Engineer: Which surface of the target does the binder cover? The target is a cupin type-2 domain-containing protein from Actinomycetota, and the binder is a nanobody.

Target sequence: MGRHPVYLESMDMLPVEITTATETLRVGSELATVLATTEETNGDLFAVELQMPPGGGPPVMHRHAPSEIYRVLSGEFAFYITGPDGTTTRRVAGAGETVTLAGDTPHTVRNESTEDAVAFQVHAPGGPMEGFIRSAAELAADHPPTIEEVLDIAERNGIELLGPVPDVHPSW

Starting nanobody: QVQLVESGGGLVRTGGSLRLSCAASGSKFPPAEMKWYRQAPGLQREWIATILSSGYTYYASSVEGRFTGSRENEETVYLYLNNLEPEDTAVYYCEVEYVLPDFGYWGQGTQVTVSS

Analyst: It covers several loops and strands and an adjoining helical face. Numbering each chain sequentially, the binder's CDR3 reaches the target's hydrophobic Phe132, Val150 and Leu161. CDR1 meets the target's Pro59, Arg110 and Ile147, while CDR2 lies by its Glu112 and Asp167. Every structure and binding effect here is computed, not measured.

Engineer: Does Tyr56→Lys in the binder's CDR2 compromise binding relative to the starting design?

Analyst: Yes, severely, in the prediction. Tyr56 only grazes the target's Tyr80, Arg90 and Glu112, yet with lysine the complex has no reliable placement. A positive charge near Arg90 may be unwelcome, but such light contacts don't explain so large a loss.

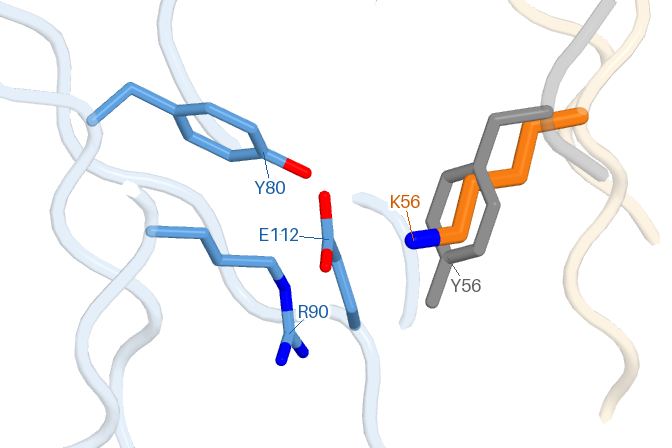
Tyr56→Lys near the target's Tyr80, Arg90 and Glu112, with the old side chain gray, the new one orange and target residues blue. Here and below, any dashes link polar atoms that lie close in one sampled model; only those that persist from model to model count as bonds in the text.

Engineer: Is Tyr58→Glu, also in CDR2, an upgrade?

Analyst: No, a predicted downgrade. Tyr58 rests against the target's Gly55 and Glu112 and hydrogen-bonds to its Arg110. Glutamate finds no lasting partner, perhaps because it replaces a broad ring with a charge like Glu112's. The binder repositions, gaining contacts at its N-terminus but losing the hydrogen bond from its Lys35 to the target's Gly55 backbone.

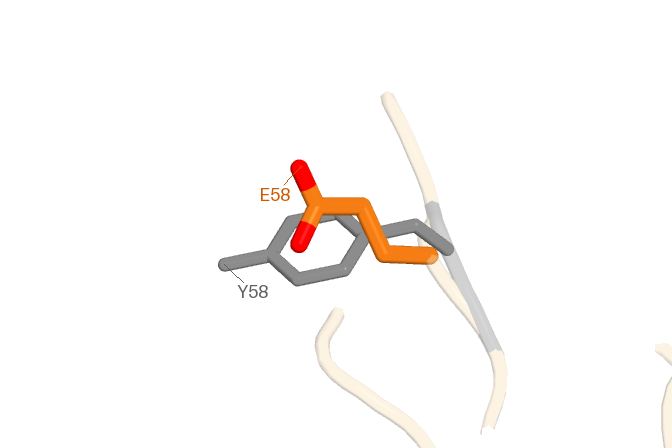
Tyr58→Glu with the old binder laid onto the new pose and no target residue close enough to draw.

Engineer: Does Tyr98→Met in CDR3 improve recognition of the target?

Analyst: No, predicted recognition worsens. Both side chains lean on the target's Ile147, so the contacts don't account for the difference. A rigid ring may support the loop better than flexible methionine does.

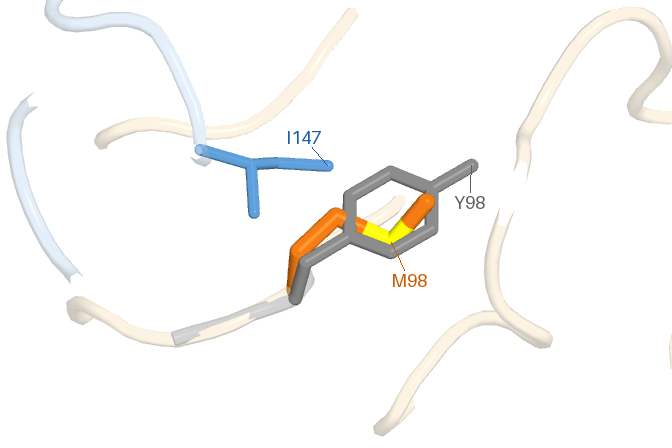
Tyr98→Met beside the target's Ile147.

Engineer: Would Tyr58→Phe make this binder worse or better?

Analyst: Better, as modelled. Dropping the hydroxyl gives up the hydrogen bond to the target's Arg110. The ring keeps Glu112 and trades Gly55 for His169, while the binder's Tyr56 settles against the target's Asp167. The ring apparently matters more than the hydrogen bond. Phe58 enters the working design.

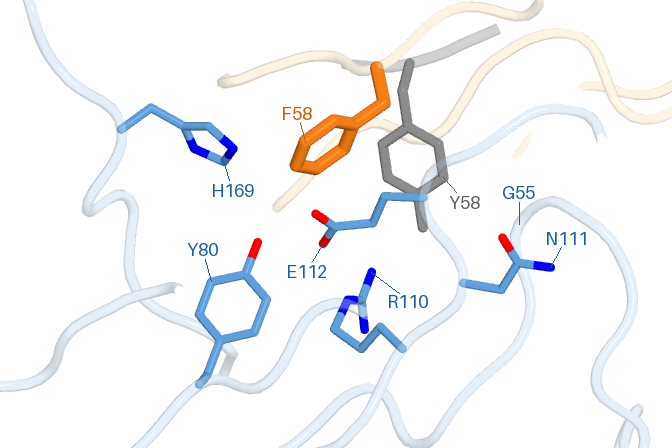
Tyr58→Phe among the target's Gly55, Arg110, Glu112 and His169.

Engineer: Does the Phe58→Ser variant retain, exceed or fall short of the working design's binding?

Analyst: It is predicted to fall far short. Serine seems too small to reach the target's Glu112 and His169 as the ring does. The binder's Tyr56 moves from His169 to Glu112, and its Glu97 loses the target's Pro59. Phe58 stays.

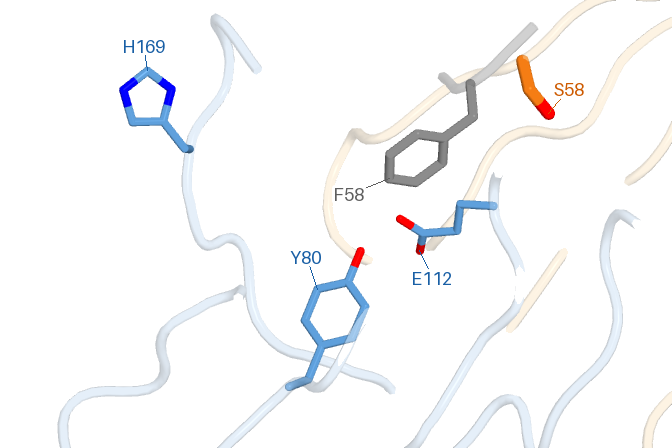
Phe58→Ser near the target's Tyr80, Glu112 and His169.

Engineer: Does Ser54→Asp in CDR2 compromise binding?

Analyst: Yes, the computed loss is large. Serine just brushes the target's Asp167, whereas aspartate presses a second negative charge against it. Repulsion probably outweighs a new hydrogen bond to the target's His169. The binder's Tyr56 also loses Asp167, and its Phe58 loses His169.

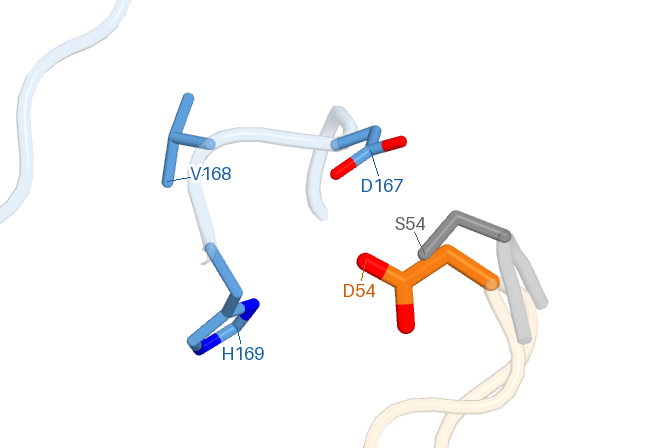
Ser54→Asp beside the target's Asp167, Val168 and His169.

Engineer: Is Phe58→Arg an upgrade?

Analyst: No, a large predicted downgrade. The ring's packing with the target's Glu112 and His169 gives way to a hydrogen bond to Glu112's backbone, with no salt bridge. The binder sits differently, and its Glu33, Lys35 and Trp47 lose contacts along the target's Pro54–Pro59 loop. With acidic, basic and small polar replacements all behind, this position appears to need an aromatic ring.

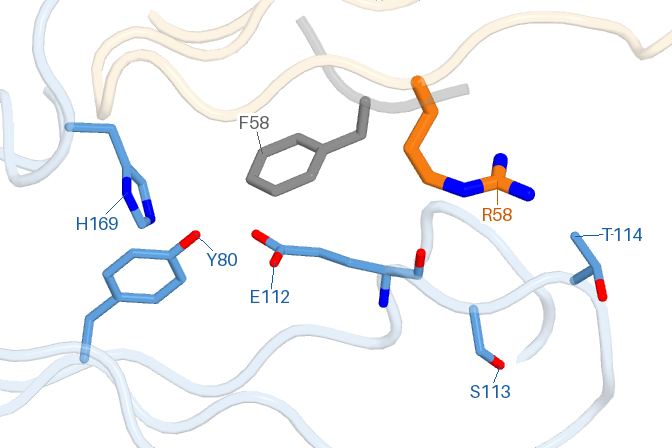
Phe58→Arg near the target's Glu112, Ser113, Thr114 and His169.

Engineer: Does Leu100→Phe in CDR3 confer improved recognition?

Analyst: Yes, predicted recognition improves. In the working design, leucine makes only glancing contact with the target's Val150. Phenylalanine nestles among its Pro58, His62, Met129, Phe132, Ile159 and Leu161, apparently filling a largely hydrophobic pocket. The binder's Asp102 gains a hydrogen bond to the target's Gly57 backbone, though it also nears the like-charged Glu30. Phe100 joins Phe58 in the working design.

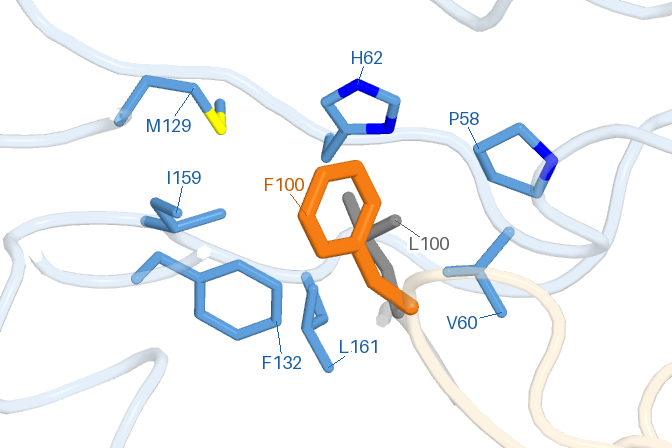
Leu100→Phe among the target's Pro58, His62, Met129, Phe132, Ile159 and Leu161.

Engineer: Would Phe100→Val make binding worse or better?

Analyst: Worse, in the prediction. Of the target's pocket, valine keeps only Phe132, and the binder's Asp102 loses its hydrogen bond to the target's Ser29 backbone. Leucine and valine are both hydrophobic, so phenylalanine's advantage probably lies in its size and shape.

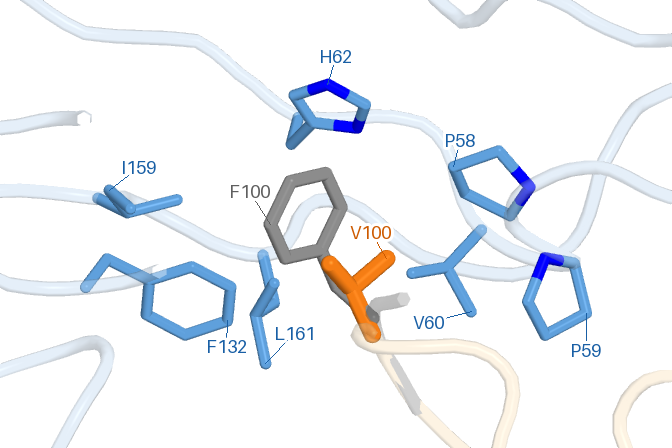
Phe100→Val near the target's Pro58, His62, Phe132, Ile159 and Leu161.

Engineer: Does Lys35→Thr, in CDR1, retain, exceed or fall short of the working design's binding?

Analyst: Its expected binding falls far short. Lysine's long side chain donates a hydrogen bond to the target's Gly55 backbone, which threonine seems too short to reach. The binder's Leu52 also parts from the target's Val165, and its Glu97 from Pro59, suggesting that lysine helps seat the wider interface.

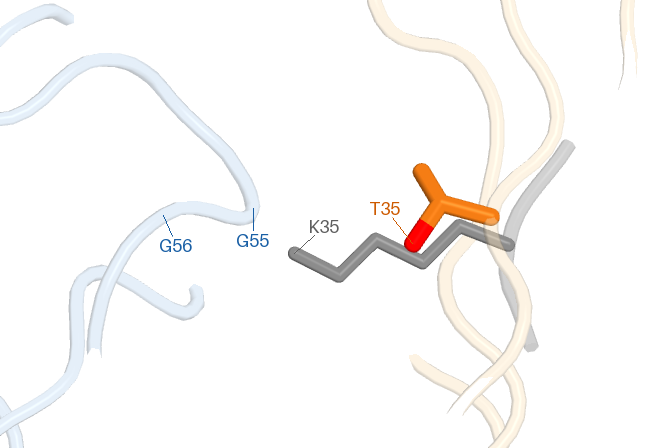
Lys35→Thr near the target's Gly55 and Gly56.

Engineer: Does Ser54→Gly compromise binding?

Analyst: No, it roughly matches the working design in the prediction. Glycine skims the target's Asp167 as serine does, and the binder's Ala32 picks up the target's Pro164. Serine's side chain seems to contribute little, which fits aspartate's penalty coming from what it adds. Ser54 stays.

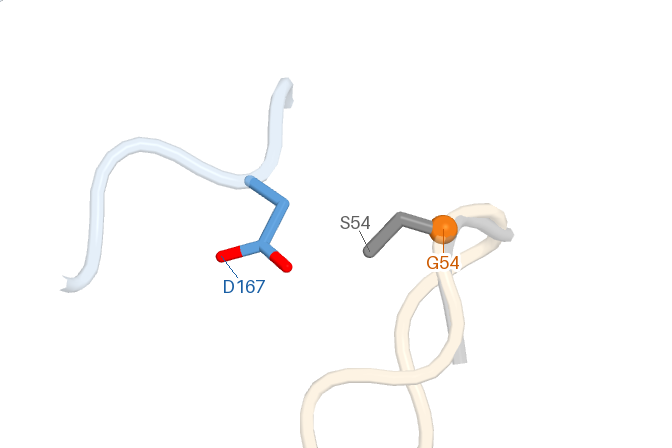
Ser54→Gly beside the target's Asp167.

Engineer: Is Asp102→Gly in CDR3 an upgrade?

Analyst: No, more of a predicted sidegrade. Aspartate hydrogen-bonds to the target's Ser29 and Gly57 but sits close to its negative Glu30. Glycine merely brushes Gly28 and Ser29, so lost bonds and relieved repulsion may cancel. Elsewhere, the binder's Ser61 gains a hydrogen bond to the target's Thr114, while Phe100 loses Ile159. Asp102 stays.

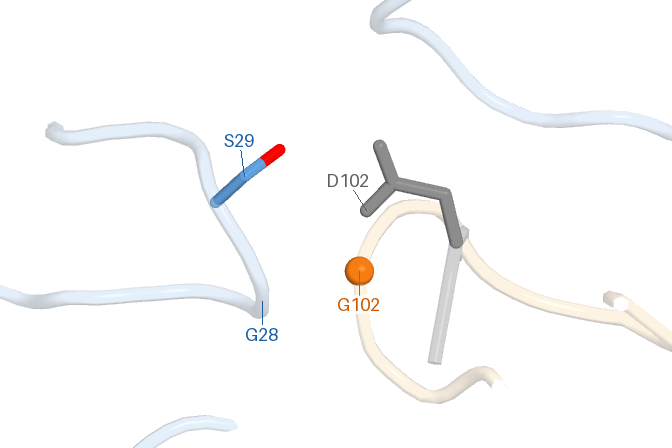
Asp102→Gly near the target's Gly28 and Ser29, with the old binder laid onto the new pose.

Engineer: Does Tyr105→Ser, at the end of CDR3, improve recognition?

Analyst: No, modelled recognition worsens. Tyrosine hydrogen-bonds to the target's Pro145 backbone, while serine, with its much shorter reach, holds on to nothing. The binder's Asp102 also loses its bonds to the target's Ser29, and Phe100 loses Ile159, so tyrosine may brace the loop.

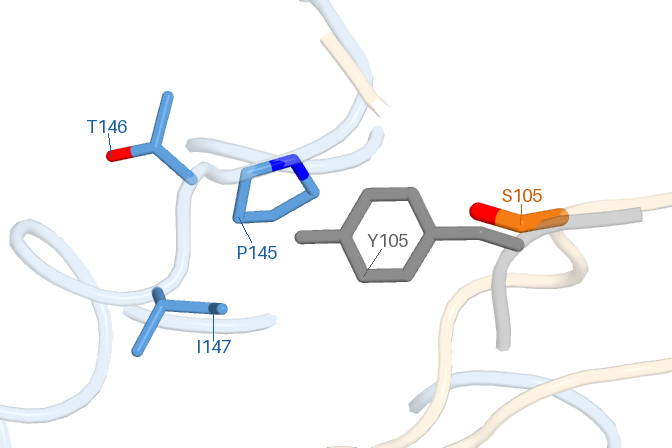
Tyr105→Ser near the target's Pro145, Thr146 and Ile147.

Engineer: Would Leu52→Trp in CDR2 make the binder worse or better?

Analyst: Much worse, as computed. Leucine sits against the target's Val165. Tryptophan keeps that contact and adds Tyr80, Asp167 and His169, but the binder's Ser53 loses the target's Pro164, and its Val99 trades Leu161 for Ile147. The bulky ring may disturb the surrounding fit despite touching more of the target.

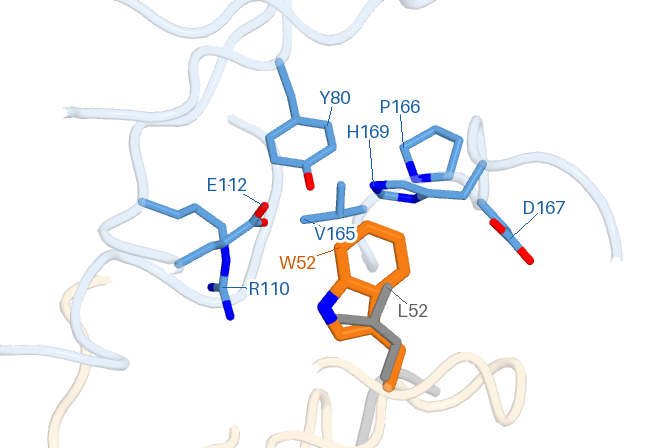
Leu52→Trp among the target's Tyr80, Val165, Asp167 and His169.

Engineer: Does the Leu52→Phe variant retain, exceed or fall short of the working design's binding?

Analyst: It is predicted to fall short. Leucine's packing against the target's Val165 gives way to faint contacts with Tyr80, Arg110, Glu112 and Val165. Both rings trail leucine, suggesting that this spot suits a smaller, branched side chain.

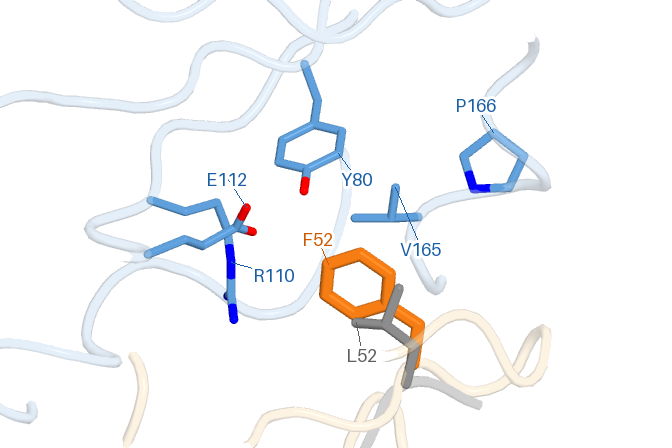
Leu52→Phe near the target's Tyr80, Arg110, Glu112 and Val165.

Engineer: Which design comes out best overall?

Analyst: The one carrying Tyr58→Phe and Leu100→Phe. Its predicted binding is far better than the starting design's, and its interface is modelled with confidence.

Final nanobody: QVQLVESGGGLVRTGGSLRLSCAASGSKFPPAEMKWYRQAPGLQREWIATILSSGYTFYASSVEGRFTGSRENEETVYLYLNNLEPEDTAVYYCEVEYVFPDFGYWGQGTQVTVSS

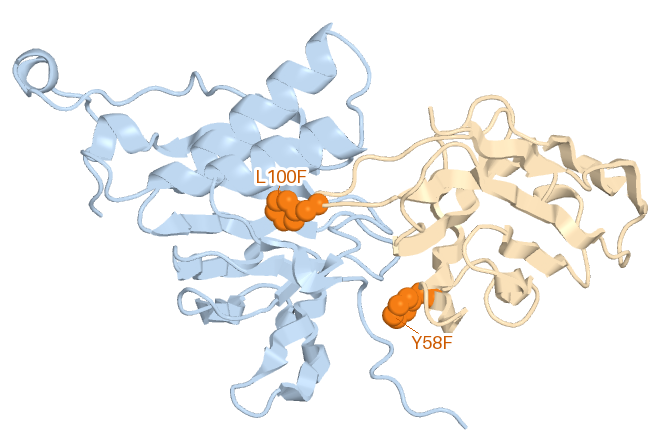
The final complex, with the target pale blue, the binder pale orange and the side chains changed from the start shown as orange spheres.

Engineer: What does this target want from a binder?

Analyst: The predictions favor phenylalanine at binder position 100, filling the target's pocket around Phe132, and at 58, against its Glu112 and His169. They favor the long hydrogen-bond donors Lys35 and Tyr105, which reach the target's backbone at Gly55 and Pro145. They also favor keeping the binder's tyrosines at 56 and 98, and its leucine at 52 against the target's Val165. The binder's Phe29, Val99 and Phe103 add hydrophobic contact with the helical face, and its Glu33 forms a salt bridge with the target's Arg110, though no variant tests those positions. Binder positions 54 and 102 tolerate glycine.

On the binder, the predictions argue against a negative charge at 54, lysine at 56, charged or small side chains at 58, bulky rings at 52, and shorter side chains at 35, 100 or 105.